# Building a helical binder against a sigma-70 region 4 domain protein

## The target and its binding site

The target is an RNA polymerase sigma-70 region 4 domain-containing protein from Bacillaceae, and the sequence used here may be one domain of it. Region 4 of sigma-70 factors is best known for recognising the −35 element of bacterial promoters.

Target sequence: MIETTRLIFRSYNAIIKDLDVLRDLLEVTMQERENWWIGGRLFHSVPLDNAAKRVDMLSFRIEKLSEAIDELEEKKRLIQNKLSELDGIEYKVAYKRYVEGKDLQQIADEVDRSHDHVRRINSRLNATSMPQTG

The site is largely helical. One part runs from T4 to L25 and the other from F60 to E85, with L86 and D87 in a loop and Y91 beyond them. Its middle is greasy, with I8, I15, L72, L78, I79, L83 and L86 all available to a binder. Around this lie basic residues, R10, R61, K64, K75 and K82, and a few acidic ones, D18, E71, E85 and D87. A good partner therefore has to offer both hydrophobic surface and well-placed polar groups.

The starting design is a minibinder of 93 residues.

Starting design: DDQLLILLDLYLILASHLLVILEVREDIDGPTVSAGDKDDDYDDDSDDEEDEEDIKQLIELAYQLREAAEDDDDDEEEEKLIEKLEKIFDRIV

The predicted pose of the binder on its target:
Amino acid sequence: MIETTRLIFRSYNAIIKDLDVLRDLLEVTMQERENWWIGGRLFHSVPLDNAAKRVDMLSFRIEKLSEAIDELEEKKRLIQNKLSELDGIEYKVAYKRYVEGKDLQQIADEVDRSHDHVRRINSRLNATSMPQTG
Amino acid sequence: DDQLLILLDLYLILASHLLVILEVREDIDGPTVSAGDKDDDYDDDSDDEEDEEDIKQLIELAYQLREAAEDDDDDEEEEKLIEKLEKIFDRIV
């Protein structure tokens, strides 16, 4: 139970991290393409054919990044719905903490358990986690 | 068992997320010219092929498990498939 809970929420966090990476990469790629458009800073640094090829390549990457972000955002929503349907105190605590962002006292009130009980569950959820700056 | 079906759906969605990441990584690495950094001292990696095979196996196991769950007389088979699926998933994620 607790091990399955850790695995599932670790995997959910992987989606969140991947979305953040893709969004950052999309933003950087869009800014780079702006440099190569007509009027951009680098447009005049190369022959027109090379600038056009650069814009085309960056536009392809932007399209693929956008498609992946849209797909992962939909998967994130589907996972959140499925996680909310799971039975068990460990799943409920993990969902309220990681998806809803609630503090431990609020979680304890909502699941009708002591603060110490919820804190112990939260500690076990994190016991084997890699160090994270999240 | 409703709980098992929810877990299977979760594992399938998570596996499909890994495929999306693998696919976009290939799409972006495919273009020859990038504003990016290319350090090509050491050559690429066979890890992508191993990850893809593991993801395909994960998806196949999830489908087998769904069929076993619908047939409901194979509780030992379900437990074996779940354990195998979680072991592979733990390795990838």
């Amino acid at each position: 139970m607790i091990e399955t809970t850790r695995l599932i929420f670790r995997s959910y966090n992987a989606i969140i991290k991947d979305l953040d990476v893709l969004r950052d990469l999309l933003e950087v790629t869009m800014q780079e393409r702006e440099n190569w458009w007509i009027g951009g800073r680098l447009f005049h640094s190369v022959p027109l054919d090379n600038a056009a090829k650069r814009v085309d390549m960056l536009s392809f990457r932007i399209e693929k990044l956008s498609e992946a972000i849209d797909e992962l955002e939909e998967k994130k929503r589907l996972i959140q719905n499925k996680l909310s349907e799971l039975d068990g105190i460990e799943y409920k605590v993990a969902y309220k903490r990681y998806v809803e962002g609630k503090d431990l006292q609020q979680i304890a009130d909502e699941v009708d358990r002591s603060h110490d009980h919820v804190r112990r569950i939260n500690s076990r959820l994190n016991a084997t986690s890699m160090p994270q700056t999240g | 068992d409703d709980q098992l079906l929810i877990l299977l759906d979760l594992y399938l969605i998570l596996a499909s997320h890994l495929l999306v990441i693998l696919e976009v990584r290939e799409d972006i690495d495919g273009p020859t010219v990038s504003a990016g950094d290319k350090d090509d001292d050491y050559d690429d990696d066979s890890d992508d092929e191993e990850d893809e095979e593991d993801i395909k196996q994960l998806i196949e196991l999830a489908y087998q498990l769904r069929e076993a769950a619908e047939d409901d007389d194979d509780d030992e088979e379900e437990e074996k498939l779940i354990e195998k699926l979680e072991k592979i998933f733990d390795r990838i994620v």

Most of its contacts come from helix 1. L10, I13 and L14 cover the greasy middle, D9 forms a salt bridge with the target's K82, and V24 and I28 reach towards L65. Helix 4 adds E86, F89 and D90 near the target's T4, L7 and R10. Each step below applies its edits to the current lead, the best design so far. Every structure and every effect on binding described here is computed, not measured in an experiment.

## The loop after helix 1 and the first helical contacts

The first step makes P31T + T32S, and predicted binding stays level. Both residues sit in the loop after helix 1, where neither has a steady contact with the target. T31 now rests against M57 and F60 and hydrogen-bonds with R61, while S32 only grazes R61. These added contacts bring no predicted gain, and they do not themselves show why. The starting design remains the current lead.

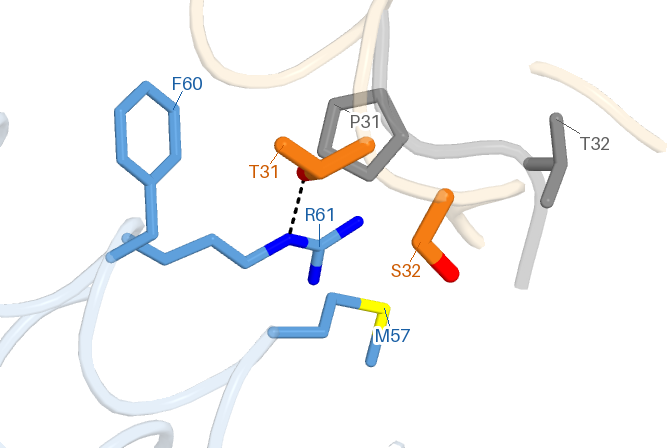
Close-up of P31T + T32S with the target's M57, F60 and R61; the old side chains are gray, the new ones orange and the target's residues blue. Each close-up shows one of several predicted models, with close polar atoms joined by dashes; the discussion ignores those that don't recur across predictions.

The next step combines L10M + I28V + A35V + E86D, and the result is a poorer predicted binder. In the middle of helix 1, L10 touches the target's I79, K82, L83 and L86; M10 gives up I79 and picks up I8. V28 still meets R61 and L65 and adds a hydrogen bond from its backbone to R61. D86 keeps E86's hydrogen bond with T4 and its contact with L7, and position 35, in helix 2, has no steady contact either way. V93, which is not edited, loses S11. The loss cannot be pinned on one edit, and the starting design stays in place.

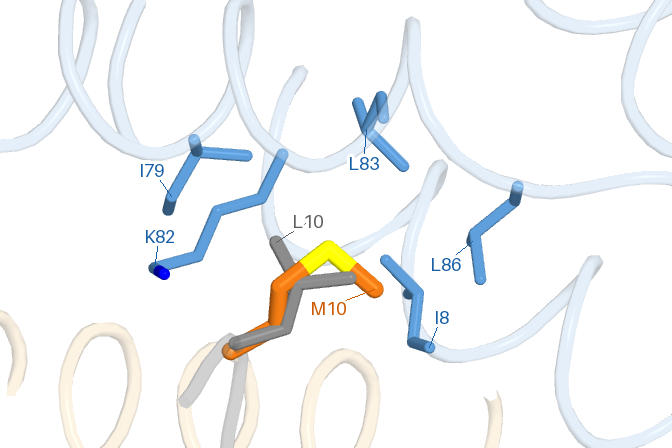
Close-up of L10M with the target's I8, I79, K82, L83 and L86.

Next come Q3N + D27T + P31T + D90S, for which computed binding is essentially unchanged. Near the start of helix 1, N3 keeps everything Q3 has: contact with L86 and D87, and a side-chain hydrogen bond to the backbone of D87. T27 still lies against K64, though without the negative charge. T31 again finds M57, F60 and R61. In helix 4, S90 loses D90's salt bridge and backbone hydrogen bond to R10. Gains in the loop may offset that loss, but the mixture cannot show it. The lead does not change.

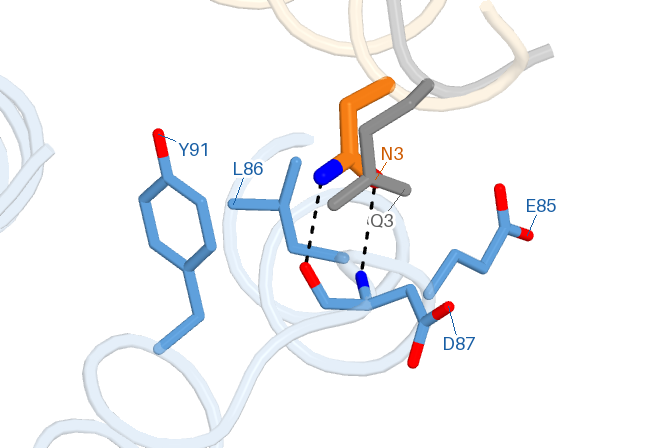
Close-up of Q3N with the target's E85, L86, D87 and Y91.

## The middle of helix 1

The step S16W + H17M + A35Y + V93Y leaves the modelled interaction about as strong as before. S16 hydrogen-bonds with the target's K75, whereas W16 has no steady contact at all. M17 keeps I15 and L72 and gains K75 and K76, but it loses A14 and the hydrogen bond with D18. Y35 touches nothing on the target. At the end of the chain, Y93 keeps S11 and adds A14 and I15. A plausible reading is that the larger tyrosine's contacts balance some of the losses at 16 and 17. The starting design is still the current lead.

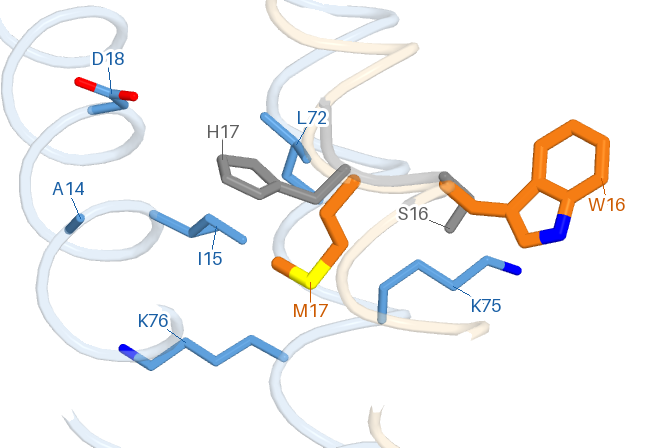
Close-up of S16W + H17M with the target's A14, I15, D18, L72, K75 and K76.

With L10Y + D27Q, predicted binding is weaker. Y10 loses L10's contacts with K82 and L86, keeps I79 and L83, and gains I8. It also forms hydrogen bonds with S11 and with the backbone of I8. Q27 stays against K64 but is uncharged, and the neighbouring V24 loses L65. The new hydrogen bonds evidently do not make up for what the pair costs, though the step cannot say which edit costs more. The design is set aside.

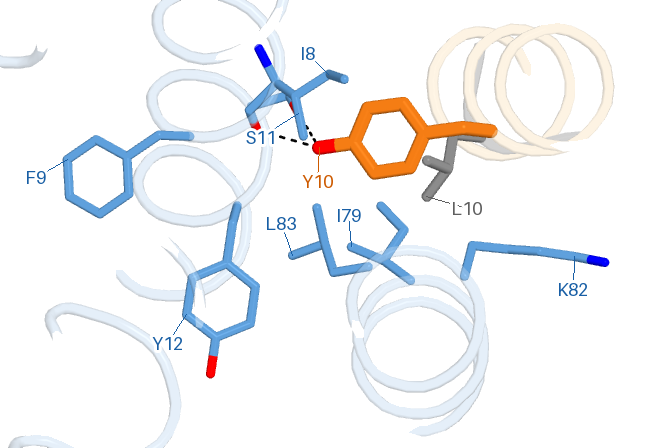
Close-up of L10Y with the target's I8, F9, S11, Y12, I79, K82 and L83.

P31T is then tried by itself, and the predicted effect is again negligible. T31 touches F60 and hydrogen-bonds with R61, while S16 loses its packing against K75. With no other edit in play, this is a clean result: in this design, the loop contact with R61 is not worth a visible gain. The lead stays as it is.

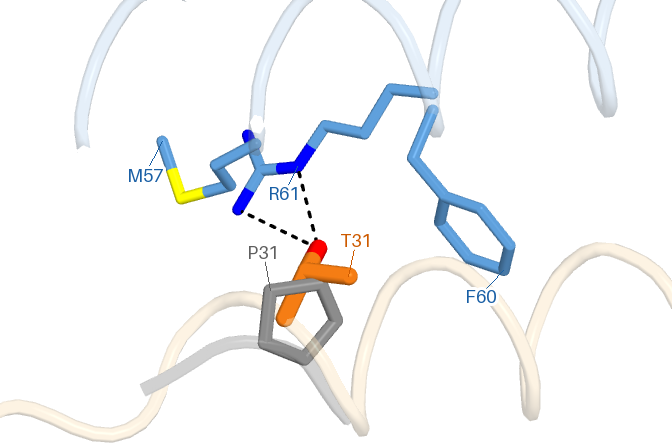
Close-up of P31T with the target's M57, F60 and R61.

Another single edit, I13V, also makes no real difference to computed binding. I13 sits mid-helix against the target's K75, L78 and I79. The slightly smaller V13 gives up L78 and keeps the other two. The retained contacts with K75 and I79 are probably enough to hold the prediction level. The starting design is kept.

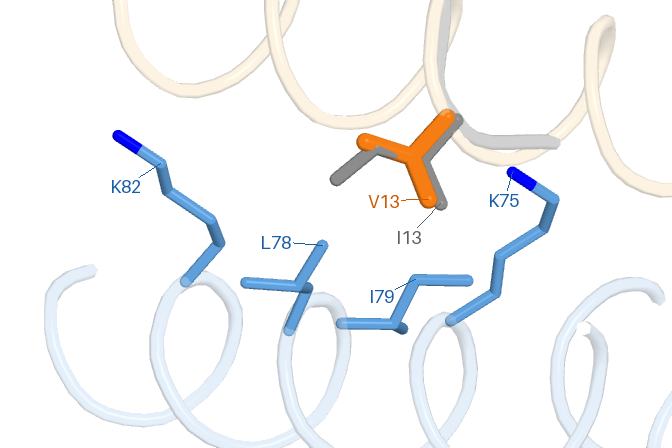
Close-up of I13V with the target's K75, L78, I79 and K82.

The four edits I13N + L14Y + I21M + E86L together give a predicted binder no better and no worse. N13 swaps contact with I79 for a side-chain hydrogen bond to the backbone of K75. Y14 keeps S11 but loses I15 and I79. M21 holds on to D18 and adds L22, and L86 loses the hydrogen bond with T4 while still touching L7. On balance more contacts vanish than appear, so the contacts do not explain why the prediction holds. Nothing is carried forward.

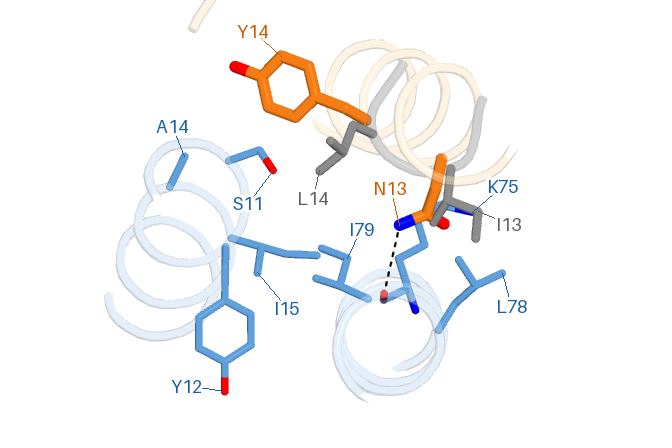
Close-up of I13N + L14Y with the target's S11, Y12, A14, I15, K75, L78 and I79.

The step Q3N + I13L + L14F + I28V is a better predicted binder. N3 again reproduces the contacts of Q3. L13 keeps L78 and I79 but not K75. F14 holds S11, I15 and I79 and reaches I8 and Y12 as well, while V28 adds its backbone hydrogen bond to R61. The widest new contact belongs to F14, whose large aromatic ring suits this greasy surface, so it is a likely contributor, but the four edits are not separated. This design becomes the current lead, and N3, L13, F14 and V28 are carried forward.

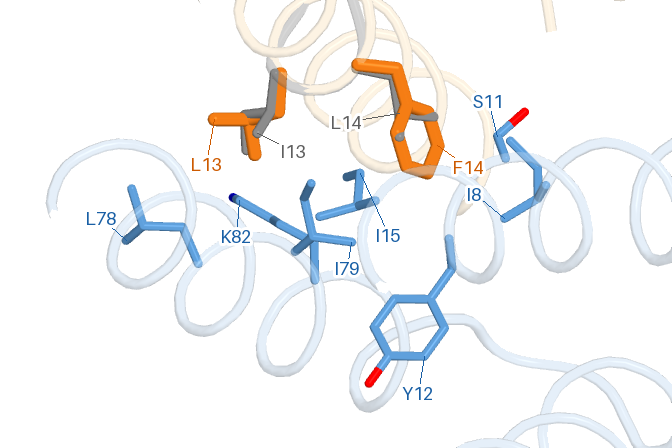
Close-up of I13L + L14F with the target's I8, S11, Y12, I15, L78, I79 and K82.

## Across helix 1 and onto helix 4

On the new lead, L10V + L13Y + V20P + D90S sends predicted binding down sharply, and the model no longer places the binder with any confidence. In the lead, L10 touches I79, K82, L83 and L86, L13 touches L78 and I79, and V20 lies against A68, E71 and L72. D90 holds R10 through a salt bridge and a backbone hydrogen bond. No new contacts can be read from so uncertain a model. Proline tends to disrupt the middle of a helix, so V20P is a likely cause, though not an isolated one. The lead is retained.

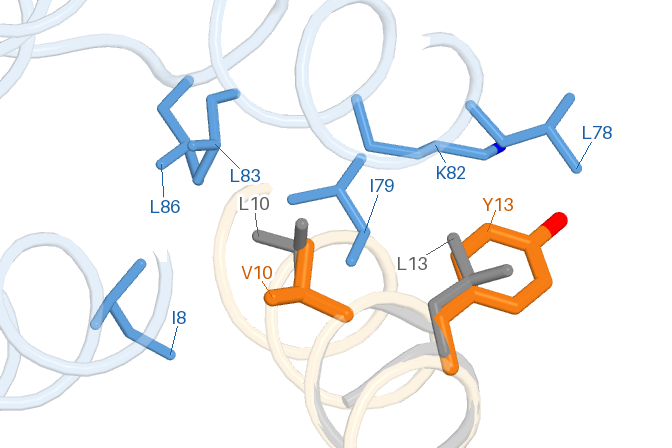
Close-up of L10V + L13Y with the target's I8, L78, I79, K82, L83 and L86.

L10T + V93F leaves the prediction roughly where it was. T10 loses all four of L10's contacts and touches only I8. F93 keeps S11 and adds A14, and without being edited I21 gains L72 and V24 gains L22, while H17 loses A14. The larger aromatic at 93 and the shifts around it may hide a cost at position 10, but this pair cannot prove it. The lead is unaltered.

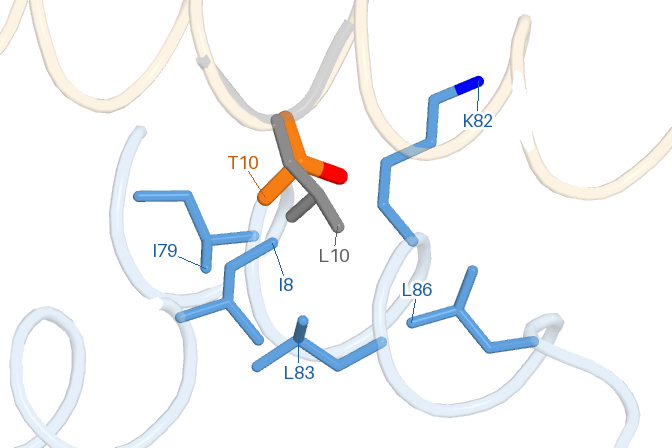
Close-up of L10T with the target's I8, I79, K82, L83 and L86.

A single edit in helix 4, F89M, makes the modelled interaction stronger. F89 touches the target's L7 and S11, and M89 keeps only L7. Elsewhere, I21 gains L72. Because the edit is alone, the gain belongs to it, yet the direct contacts shrink and do not explain the improvement. The design becomes the current lead, now carrying M89.

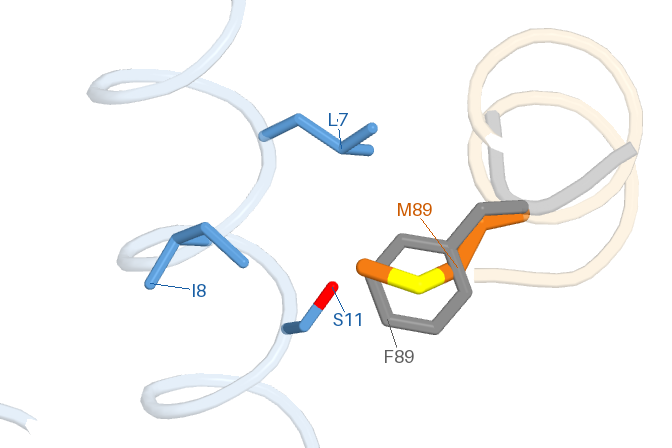
Close-up of F89M with the target's L7, I8 and S11.

P31T returns, alone, on this improved background, and once more the predicted change is too small to matter. T31 reaches M57 and F60 and hydrogen-bonds with R61 through its backbone as well as its side chain. Even this fuller set of contacts leaves the prediction flat, just as the single edit does on the starting design. P31 stays.

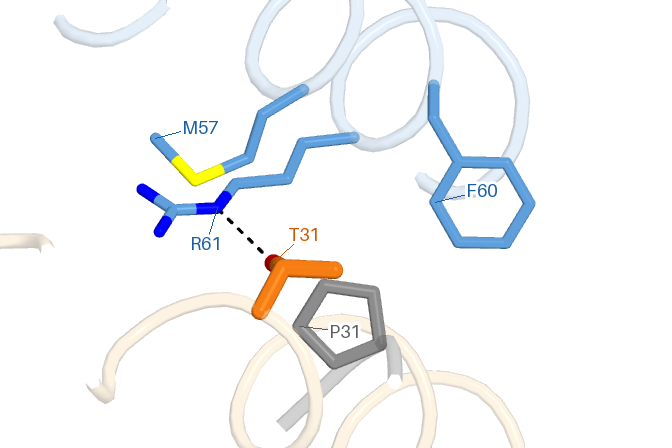
Close-up of P31T with the target's M57, F60 and R61, the old binder laid onto the new pose.

The combination L7R + D9E + F14N + V93A is a poorer predicted binder. L7 lies against T4, I8 and L86, and R7 keeps only T4. E9 preserves both the contact and the salt bridge with K82. N14 retains just a weak touch on S11 where F14 meets five residues, and A93 trades S11 for a faint contact with R10. Putting a charged side chain at 7 and a small polar one at 14 probably wastes greasy surface, although the edits share the blame. The lead carries on unchanged.

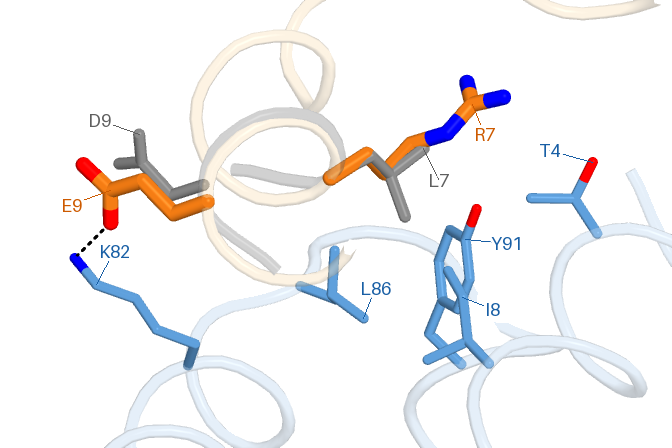
Close-up of L7R + D9E with the target's T4, I8, K82, L86 and Y91.

## Polar and charged edits along the interface

L10E + S16Q + D29F + E86N lowers computed binding. E10 loses K82 and L86, keeps I79 and L83, and gains I8 and a hydrogen bond with S11. Q16 matches S16 in its contacts with K75. Near the end of helix 1, F29 finds L25, where D29 has only a slight touch on R61. N86 keeps L7 but loses T4, and F14 gives up I8, Y12 and I79. A negative charge at 10 is a plausible culprit, since it faces mostly greasy neighbours. None of the four edits is kept.

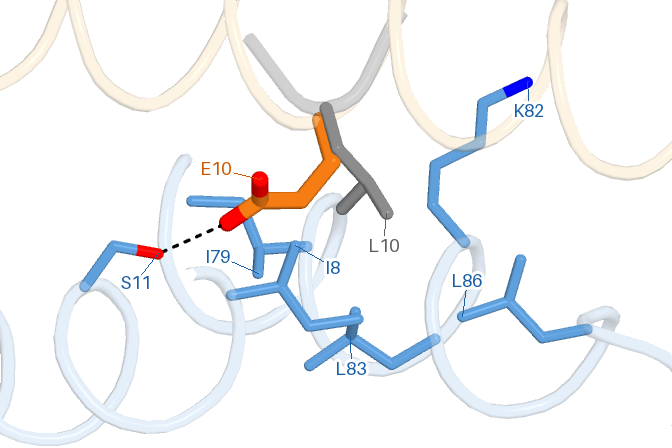
Close-up of L10E with the target's I8, S11, I79, K82, L83 and L86.

With L13F + F14R + S16T + D27E, the predicted effect is strongly negative, and the binder has no reliable placement on the target. The lead's own contacts show what is at stake: L13 on L78 and I79, F14 on I8, S11, Y12, I15 and I79, S16 on K75, and D27 on K64. T16 keeps a hydroxyl and E27 keeps a negative charge, so the more drastic change is at 14, where a positive charge replaces an aromatic ring. That is a likely reason rather than a demonstrated one. The lead stands.

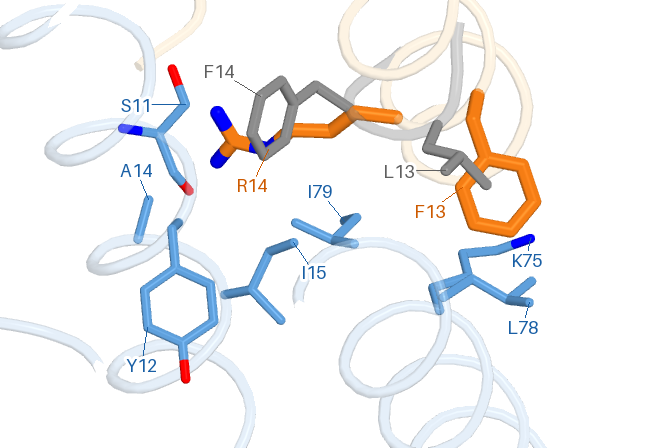
Close-up of L13F + F14R with the target's S11, Y12, A14, I15, K75, L78 and I79, the variant laid onto the earlier design's pose.

D2H + M89L makes predicted binding stronger. At the very start of helix 1, D2 has no steady contact, whereas H2 hydrogen-bonds through its side chain to the backbone of E85 and rests against D87. L89 keeps M89's contact with L7. F14 loses Y12 and I21 loses L72, so the gain is not a matter of more contacts everywhere. Removing a negative charge close to the acidic E85 and D87 probably helps, but the two edits are not tested apart. The design becomes the current lead, with H2 and L89 in place.

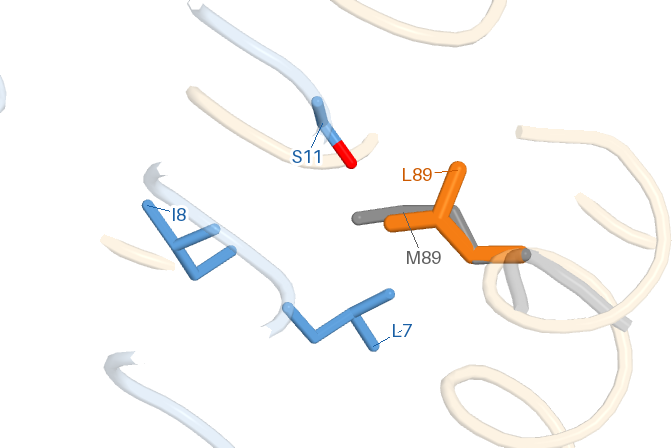
Close-up of M89L with the target's L7, I8 and S11.

I6Y + D9G + I21M + V24Q is a far poorer predicted binder, and its placement on the target is not trustworthy. In the lead, I6 touches K82, E85 and L86, D9 makes the salt bridge with K82, I21 meets D18, and V24 sits on L65 and A68. G9 has no side chain with which to keep that salt bridge, which probably contributes, but four changed positions along one helix leave the cause open. The lead is not replaced.

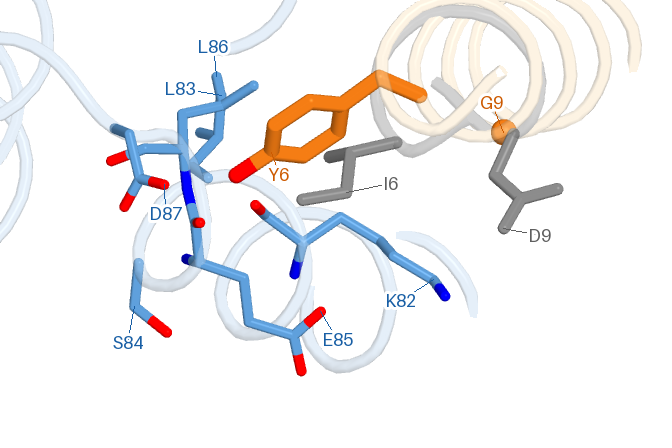
Close-up of I6Y + D9G with the target's K82, L83, S84, E85, L86 and D87, the variant laid onto the earlier design's pose.

## The final interface and what the target wants

The best design overall is the one carrying D2H + Q3N + I13L + L14F + I28V + F89L relative to the start. It is a far better predicted binder than the starting design, and its modelled interface is confident.

Final design: DHNLLILLDLYLLFASHLLVILEVREDVDGPTVSAGDKDDDYDDDSDDEEDEEDIKQLIELAYQLREAAEDDDDDEEEEKLIEKLEKILDRIV

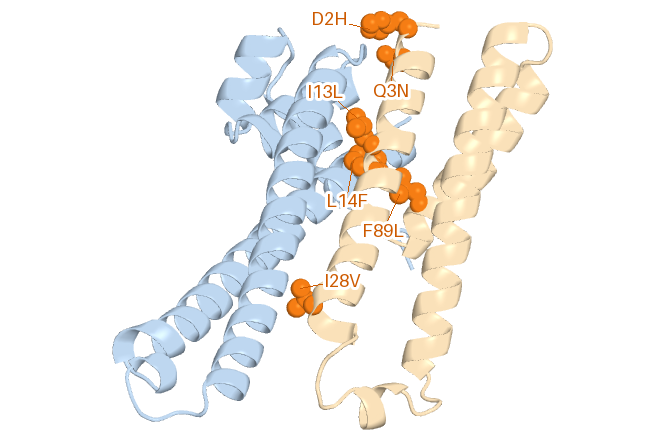
The whole final complex, with the target in pale blue, the binder in pale orange and the side chains that differ from the start as orange spheres.

The predictions favor a binder that lays one long helix across the target's greasy middle and supports it with a few contacts from helix 4. Position 14 wants a large hydrophobic side chain. Phenylalanine there belongs to an improved combination, tyrosine sits in a neutral one, and asparagine and arginine appear only in designs that lose. Position 13 is more forgiving: valine alone is neutral, and leucine is part of a gain. At position 10, no replacement for leucine appears in an improved design. Methionine, tyrosine, glutamate and valine all come with losses, but threonine paired with V93F is neutral, so the case for leucine is good without being closed.

At the edges, polar groups earn their place. Asparagine at 3 keeps the link to D87, and histidine at 2 suits the acidic corner by E85 and D87, although its benefit is not isolated. An acidic residue at 9 is the sensible choice opposite K82: glutamate preserves the salt bridge, and the one design without an acid there fails badly, among other edits. In helix 4, position 89 prefers methionine to phenylalanine against L7, and leucine also serves in the final design. The acid at 90 pairs with R10, but its value is unsettled, because serine appears once without penalty and once in a heavy loss.

What the predictions advise against is charge or small polar groups on the greasy face of helix 1, and proline within that helix, with the caution that these come from mixed sets of edits. They also give no reason to spend effort on P31T, which adds contacts with R61 yet is neutral both times it is tried alone. More contacts do not by themselves mean stronger predicted binding.